Student: What is the target, and where does the binder sit?

Target sequence: MSDITNEESHVHDYAILEISGKQFWIEKEKYYDFNYIPLSDLGDKIIFNRILVLKDHNQFYLGQPFLKKVKIEGIILNHFKGPKTIVYKMNPKKKTRKKYGHRQFYTRVFINSFLIL

Starting design: SDELWRKYEEEFQREMGKLLKELTKMLEKAKKEGKEKEAYDIMDRRLQRFKKKFEKKKKEIEAMQ

The predicted pose of the binder on its target:
């Protein structure tokens, strides 16, 4: 078991944010795919405000439910469609199935920095 | 299939919600006792264990497809 480098402590910084009822575990200088973010263009900076947990430099901050003084800055990398899925709905009166196609839109965001205000 | 991923997401959200509630209570108690630093280590380990558990479940689902 080796405890060779202190650089690994920076890799352990993370935050948990909430978007549309889902929680995301994120780290700095990585990208993540979220549900489509309208009115955003490639290269735009966006701010995430709903932060449940922040671990920064071995300090923990827990929101109740959200941290008021913490923001997370992201940069829009891309918008894209996910794979097509097929949903069947049963009509109880006719006992027939109706087929619907769906593709979920996503926005890829690079997490630039954790901002403690 | 899509059902496996739906069940994965539901379990993730339920377990994360329970964990965050427990950590909130732990931190509030630790603040009252002046032991925040000791609580931070426990909280980090529990969050990391949770993350590893669900990363493993995700890999298992991916291997089935």
């Amino acid at each position: 078991m080796s405890d060779i480098t202190n650089e690994e402590s920076h890799v352990h910084d993370y935050a948990i944010l909430e978007i549309s009822g889902k929680q995301f575990w994120i780290e700095k200088e990585k990208y993540y795919d979220f549900n489509y973010i309208p009115l955003s263009d490639l290269g735009d900076k966006i701010i995430f405000n709903r932060i449940l947990v922040l671990k920064d430099h071995n300090q923990f901050y827990l929101g109740q439910p959200f941290l008021k003084k913490v923001k997370i800055e992201g940069i829009i990398l891309n918008h894209f469609k996910g794979p097509k899925t097929i949903v069947y709905k049963m009509n109880p009166k006719k006992k027939t199935r109706k087929k619907y196609g769906h593709r979920q839109f996503y926005t890829r965001v690079f997490i630039n920095s954790f901002l403690i205000l | 299939s899509d059902e496996l991923w739906r069940k994965y997401e539901e379990e993730f959200q339920r377990e994360m919600g329970k964990l965050l509630k427990e950590l909130t209570k732990m931190l509030e108690k630790a603040k009252k006792e002046g032991k925040e630093k000791e609580a931070y280590d426990i909280m980090d380990r529990r969050l990391q264990r949770f993350k590893k558990k669900f990363e493993k479940k995700k890999k298992e689902i991916e291997a089935m497809q």

Tutor: It is chloroplast ribosomal protein L21, part of the 50S subunit. Our 65-residue helical minibinder faces a site made mostly of strands, including the target's Tyr14, Ile16, Gln23, Trp25, Val53, Lys55, Phe60 and Leu62. All structures and outcomes here are computed, not measured.

Student: Each round edits the binder and compares it with the best design so far, the reference. What about Glu28→Arg?

Tutor: Glu28, on the first helix, makes no lasting contact with the target. The calculation disfavors the edit. No reliable pose emerges, and the contacts don't explain why.

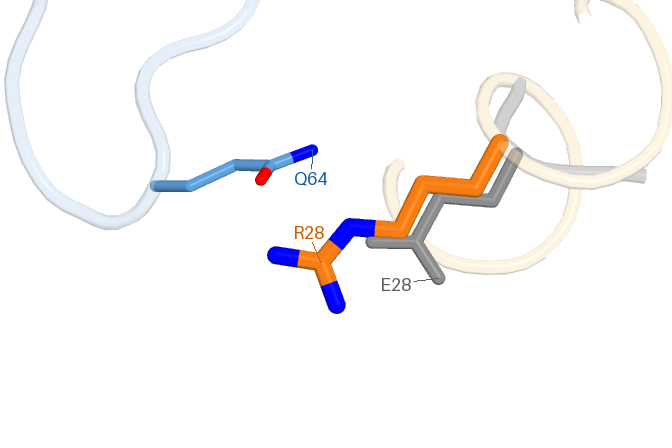
Glu28→Arg overlaid on the reference pose near target Gln64, with the old side chain gray, the new one orange and the target blue. Dashes in these pictures mark polar contacts in a single prediction; only those that persist from model to model count as bonds in the text.

Student: And Gln48→Ala?

Tutor: Gln48, on the second helix, grazes the target's Tyr14 and Trp25. The variant is expected to be a weaker binder. Its placement is uncertain, so perhaps even that light contact helps.

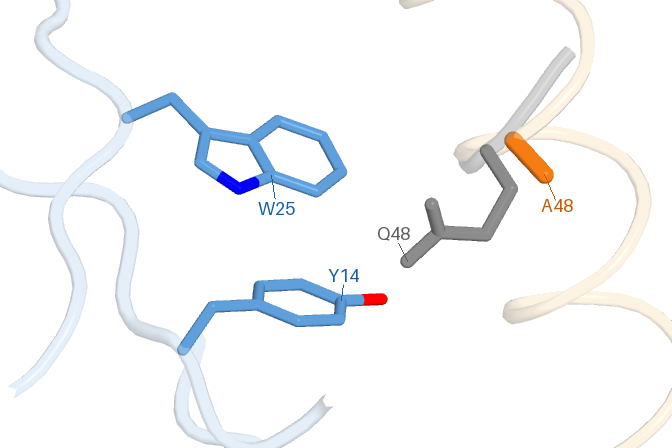
Gln48→Ala overlaid on the reference pose, with target Tyr14 and Trp25.

Student: Gln13→Arg with Leu23→Trp?

Tutor: Gln13 brushes the target's Gly21 and Gln23, and Leu23 its Leu62. This pair is disfavored by the calculation. It docks unconvincingly, and either larger side chain might crowd the interface.

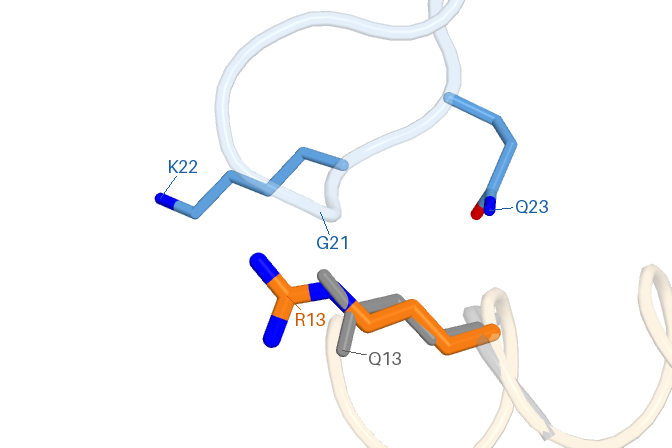
Gln13→Arg overlaid on the reference pose, with target Gly21, Lys22 and Gln23.

Student: What do Leu20→Ile and Leu27→Met do?

Tutor: Leu20 skims the target's Leu52 and Val53, while Leu27 has no regular partner. Weaker binding is expected. The pose is unresolved; isoleucine's branching near the backbone might fit poorly, but the edits aren't separated.

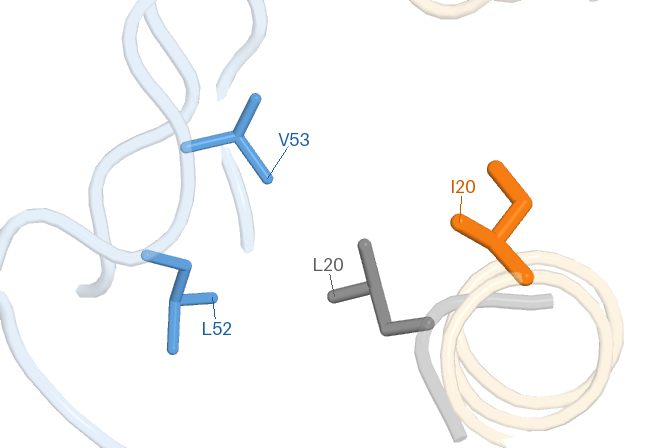
Leu20→Ile overlaid on the reference pose, with target Leu52 and Val53.

Student: Tyr40→Phe with Leu47→Arg?

Tutor: Tyr40 rests on the target's Phe60, and Leu47 against its Trp25, Val53 and Phe60. The calculation disfavors this variant, which finds no dependable pose. Burying a charge in that hydrophobic patch is a plausible cause, though Phe40 may contribute.

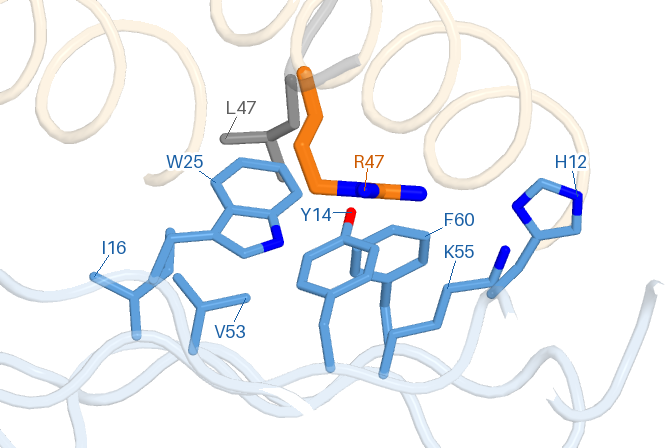
Leu47→Arg overlaid on the reference pose, with target residues including Trp25, Val53 and Phe60.

Student: Met26→Asp with Leu47→Phe?

Tutor: Met26 has no consistent target contact, and Leu47 occupies that same patch. The result is expected to be a much stronger binder and becomes the reference. Phe47 keeps leucine's partners and adds the target's Tyr14, while Asp26 stays unengaged. The binder's Gln13 now meets the target's Lys22 and hydrogen-bonds to the backbone of its Gln23. The ring probably fills the aromatic patch better, although neither edit appears alone.

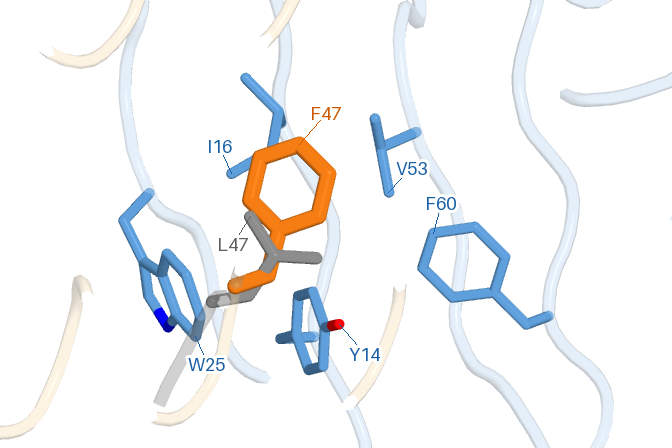
Leu47→Phe with target Tyr14, Ile16, Trp25, Val53 and Phe60.

Student: Then Phe47→Glu?

Tutor: Phe47 nestles among the target's Tyr14, Trp25, Val53 and Phe60. The edit is strongly disfavored by the calculation. No credible complex forms, probably because a carboxylate gives up the ring's contacts and is costly to bury.

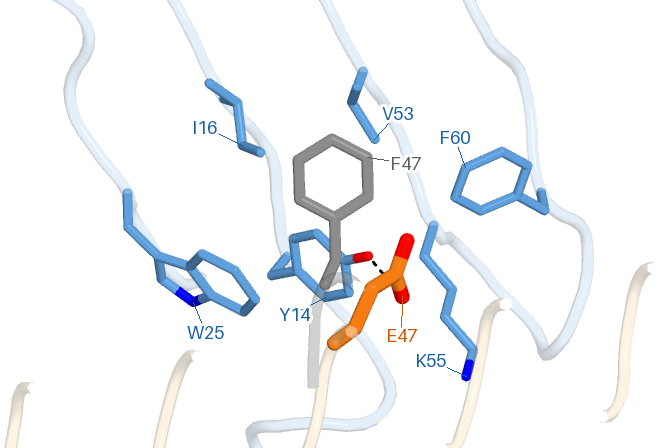
Phe47→Glu with target residues including Tyr14, Trp25, Val53 and Phe60.

Student: How about Tyr40→Lys?

Tutor: Tyr40 still leans on the target's Phe60. The calculation favors lysine, so it joins the reference. Lys40 keeps that contact, perhaps laying its hydrocarbon stem on the ring with its charge in water. The contacts alone don't explain the gain.

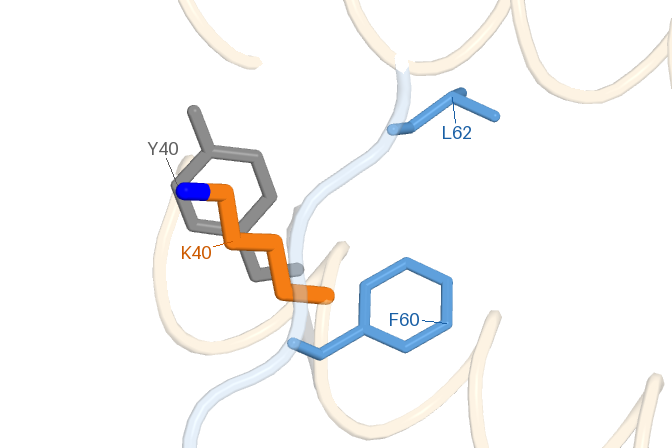
Tyr40→Lys with target Phe60 and Leu62.

Student: Gln13→Asn with Lys51→His?

Tutor: Gln13 touches the target's Lys22 and Gln23 and makes that backbone hydrogen bond, while Lys51 lies against its Trp25. A far weaker binder is expected. The pose becomes doubtful; both replacements are shorter and might fall short of their partners.

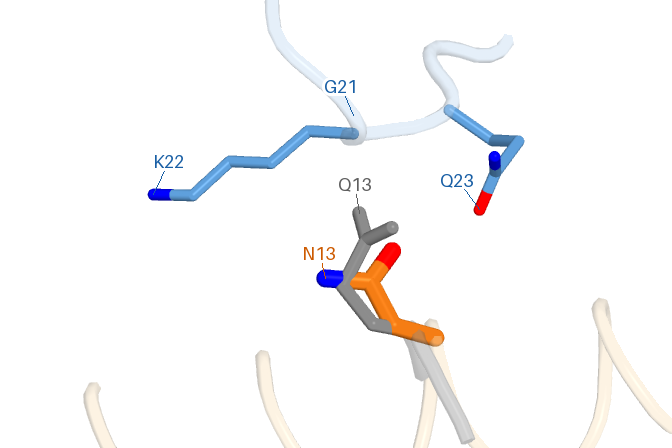
Gln13→Asn overlaid on the reference pose, with target Gly21, Lys22 and Gln23.

Student: Met16→Phe with Leu27→Phe?

Tutor: In this reference, Met16 contacts the target's Ile16 and Gln23, and Leu27 its Leu62. The calculation heavily disfavors the pair. No clear docking remains, possibly because one or both rigid rings cannot fit where the aliphatic chains do.

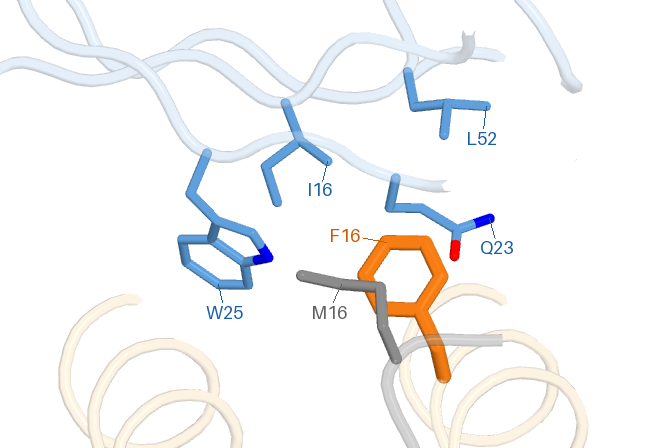
Met16→Phe with target Ile16, Gln23, Trp25 and Leu52.

Student: Met43→Phe with Phe47→Trp?

Tutor: Met43 sits against the target's Phe60, which Phe47 also touches along with Tyr14, Trp25 and Val53. Expected binding is much weaker. The model cannot place this variant with confidence, and enlarging two neighbors at once may overfill the patch.

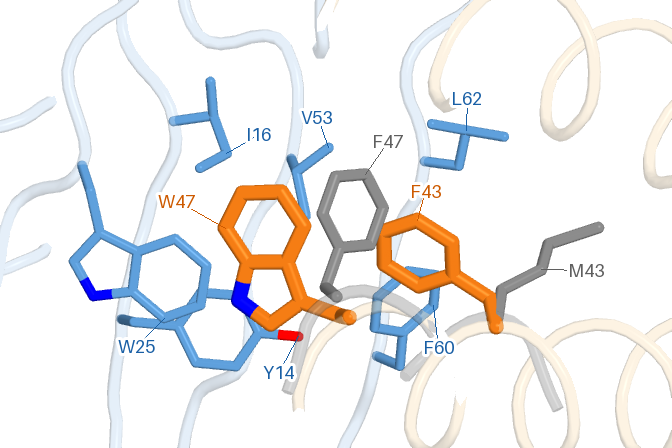
Phe47→Trp and Met43→Phe overlaid on the reference pose, with target residues including Trp25, Phe60 and Leu62.

Student: Leu23→Ala with Thr24→Arg?

Tutor: Leu23 only brushes the target's Leu62, and Thr24 its Leu62, Gly63 and Gln64. This variant is expected to be a stronger binder, and both edits carry forward. Ala23 settles against Leu62, Arg24 extends the light contacts to Pro65, and the binder's Phe47 also reaches the target's Ile16. A smaller residue may let the helix sit closer, but the credit could belong to either edit.

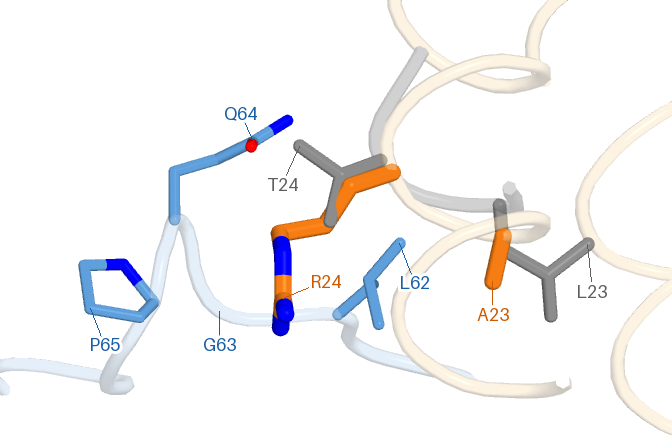
Thr24→Arg and Leu23→Ala with target Leu62, Gly63, Gln64 and Pro65.

Student: What happens with Leu27→Ile?

Tutor: Leu27 rests against the target's Leu62. The calculation has no real preference, so the reference stands. Ile27 keeps the contact, suggesting that either aliphatic shape serves.

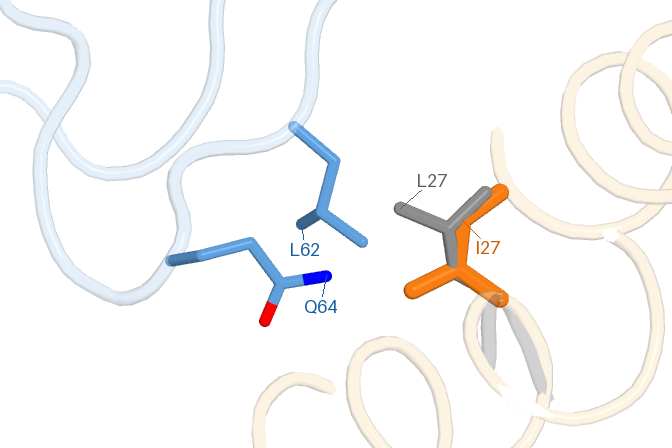
Leu27→Ile with target Leu62 and Gln64.

Student: And Gln13→Ala?

Tutor: Gln13 touches the target's Lys22 and hydrogen-bonds to its Gln23 backbone. Expected binding is about the same, and glutamine stays. Ala13 merely grazes Gln23, and the binder's Leu20 loses its contact with that residue, but Arg24 gains a hydrogen bond to the target's Gly63 backbone. These shifts may offset each other. Since Gln13's bond is dispensable here, losing it may not explain the asparagine round.

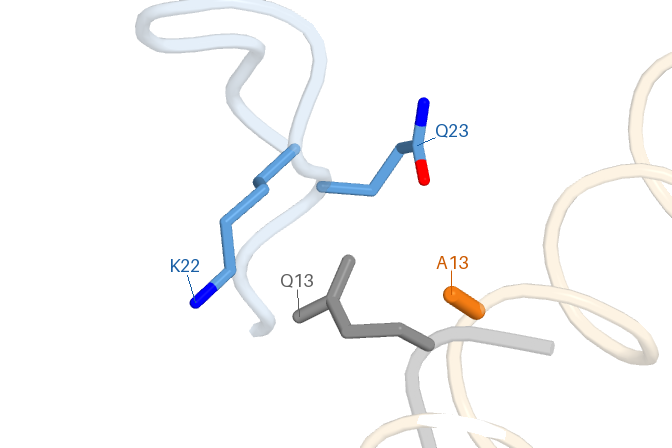
Gln13→Ala with target Lys22 and Gln23.

Student: Asp2→Glu with Gln48→Leu?

Tutor: Asp2 has no stable partner, and Gln48 now lies against the target's Tyr14. The pair is neither favored nor disfavored by the calculation, so it isn't kept. Glu2 skims the target's Pro83 and Lys84, and Leu48 contacts both Tyr14 and Trp25. Given the earlier alanine result, position 48 may need some bulk more than a polar group.

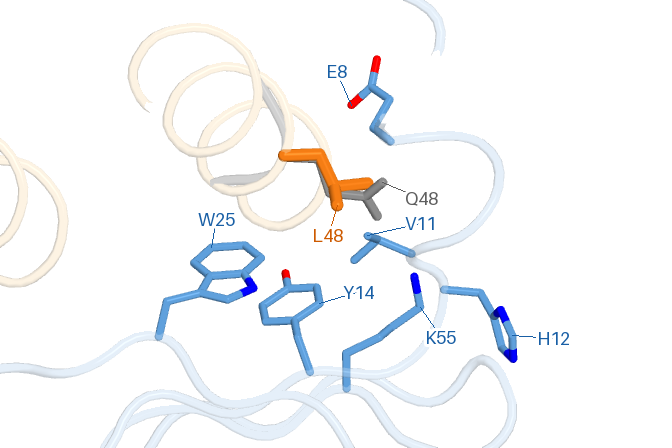
Gln48→Leu with target residues including His12, Tyr14 and Trp25.

Student: Met16→Tyr with Asp44→Ile?

Tutor: Met16 meets the target's Ile16 and Gln23. Asp44 hydrogen-bonds to its Tyr14, forms a salt bridge with Lys55 and touches Phe60. The calculation strongly disfavors this variant and gives it no trustworthy pose. Isoleucine can make neither polar interaction, and a ring at 16 may crowd the site; either could be responsible.

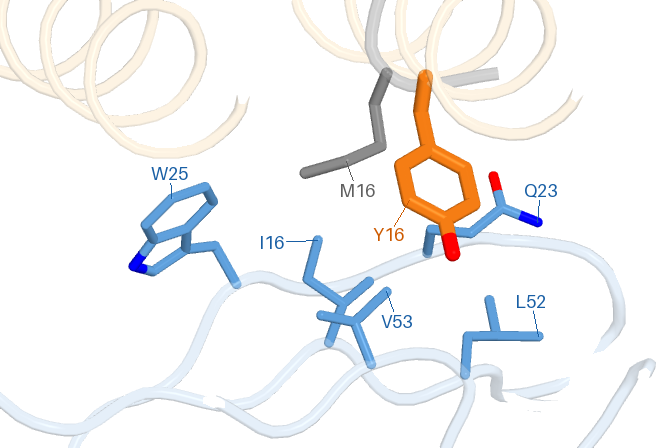
Met16→Tyr with target Ile16, Gln23, Trp25, Leu52 and Val53.

Student: Which design comes out best overall?

Tutor: The one carrying Leu23→Ala, Thr24→Arg, Met26→Asp, Tyr40→Lys and Leu47→Phe. It is expected to be a much stronger binder than the start, and its interface is confidently predicted.

Final design: SDELWRKYEEEFQREMGKLLKEARKDLEKAKKEGKEKEAKDIMDRRFQRFKKKFEKKKKEIEAMQ

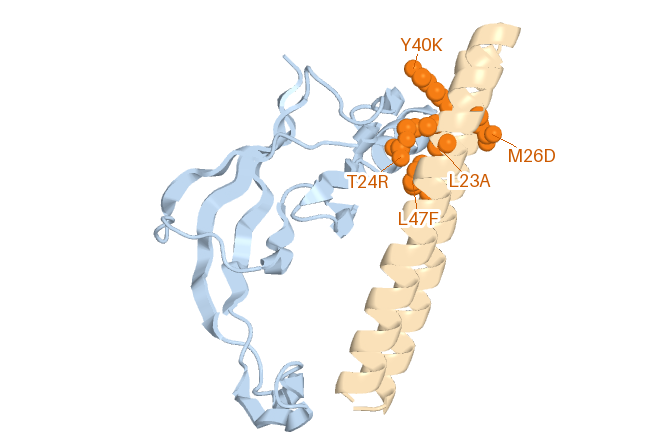
The final complex, with the target pale blue, the binder pale orange and side chains that differ from the start as orange spheres.

Student: So what does this target want from a binder?

Tutor: The predictions favor phenylalanine at binder position 47, among the target's Tyr14, Ile16, Trp25, Val53 and Phe60. Around it, the favored design has Asp44 pairing with the target's Tyr14 and Lys55, Lys40 and Met43 on Phe60, a medium-sized residue at 48 on Tyr14, and Lys51 on Trp25.

On the first helix, they favor keeping flexible Met16 by the target's Ile16 and Gln23, and Leu20 by Gln23 and Leu52. The target's Leu62 suits leucine or isoleucine at 27, and a small Ala23 accompanied by Arg24. Position 13 tolerates glutamine or alanine.

The calculation argues against charge at 47, most clearly glutamate, and against alanine at 48 or arginine at 28 in the starting design. Variants with rings at 16, 23, 27 or 43, with Trp47, or without Asp44 or Lys51 are also disfavored, but those edits come in pairs, so each is only a caution.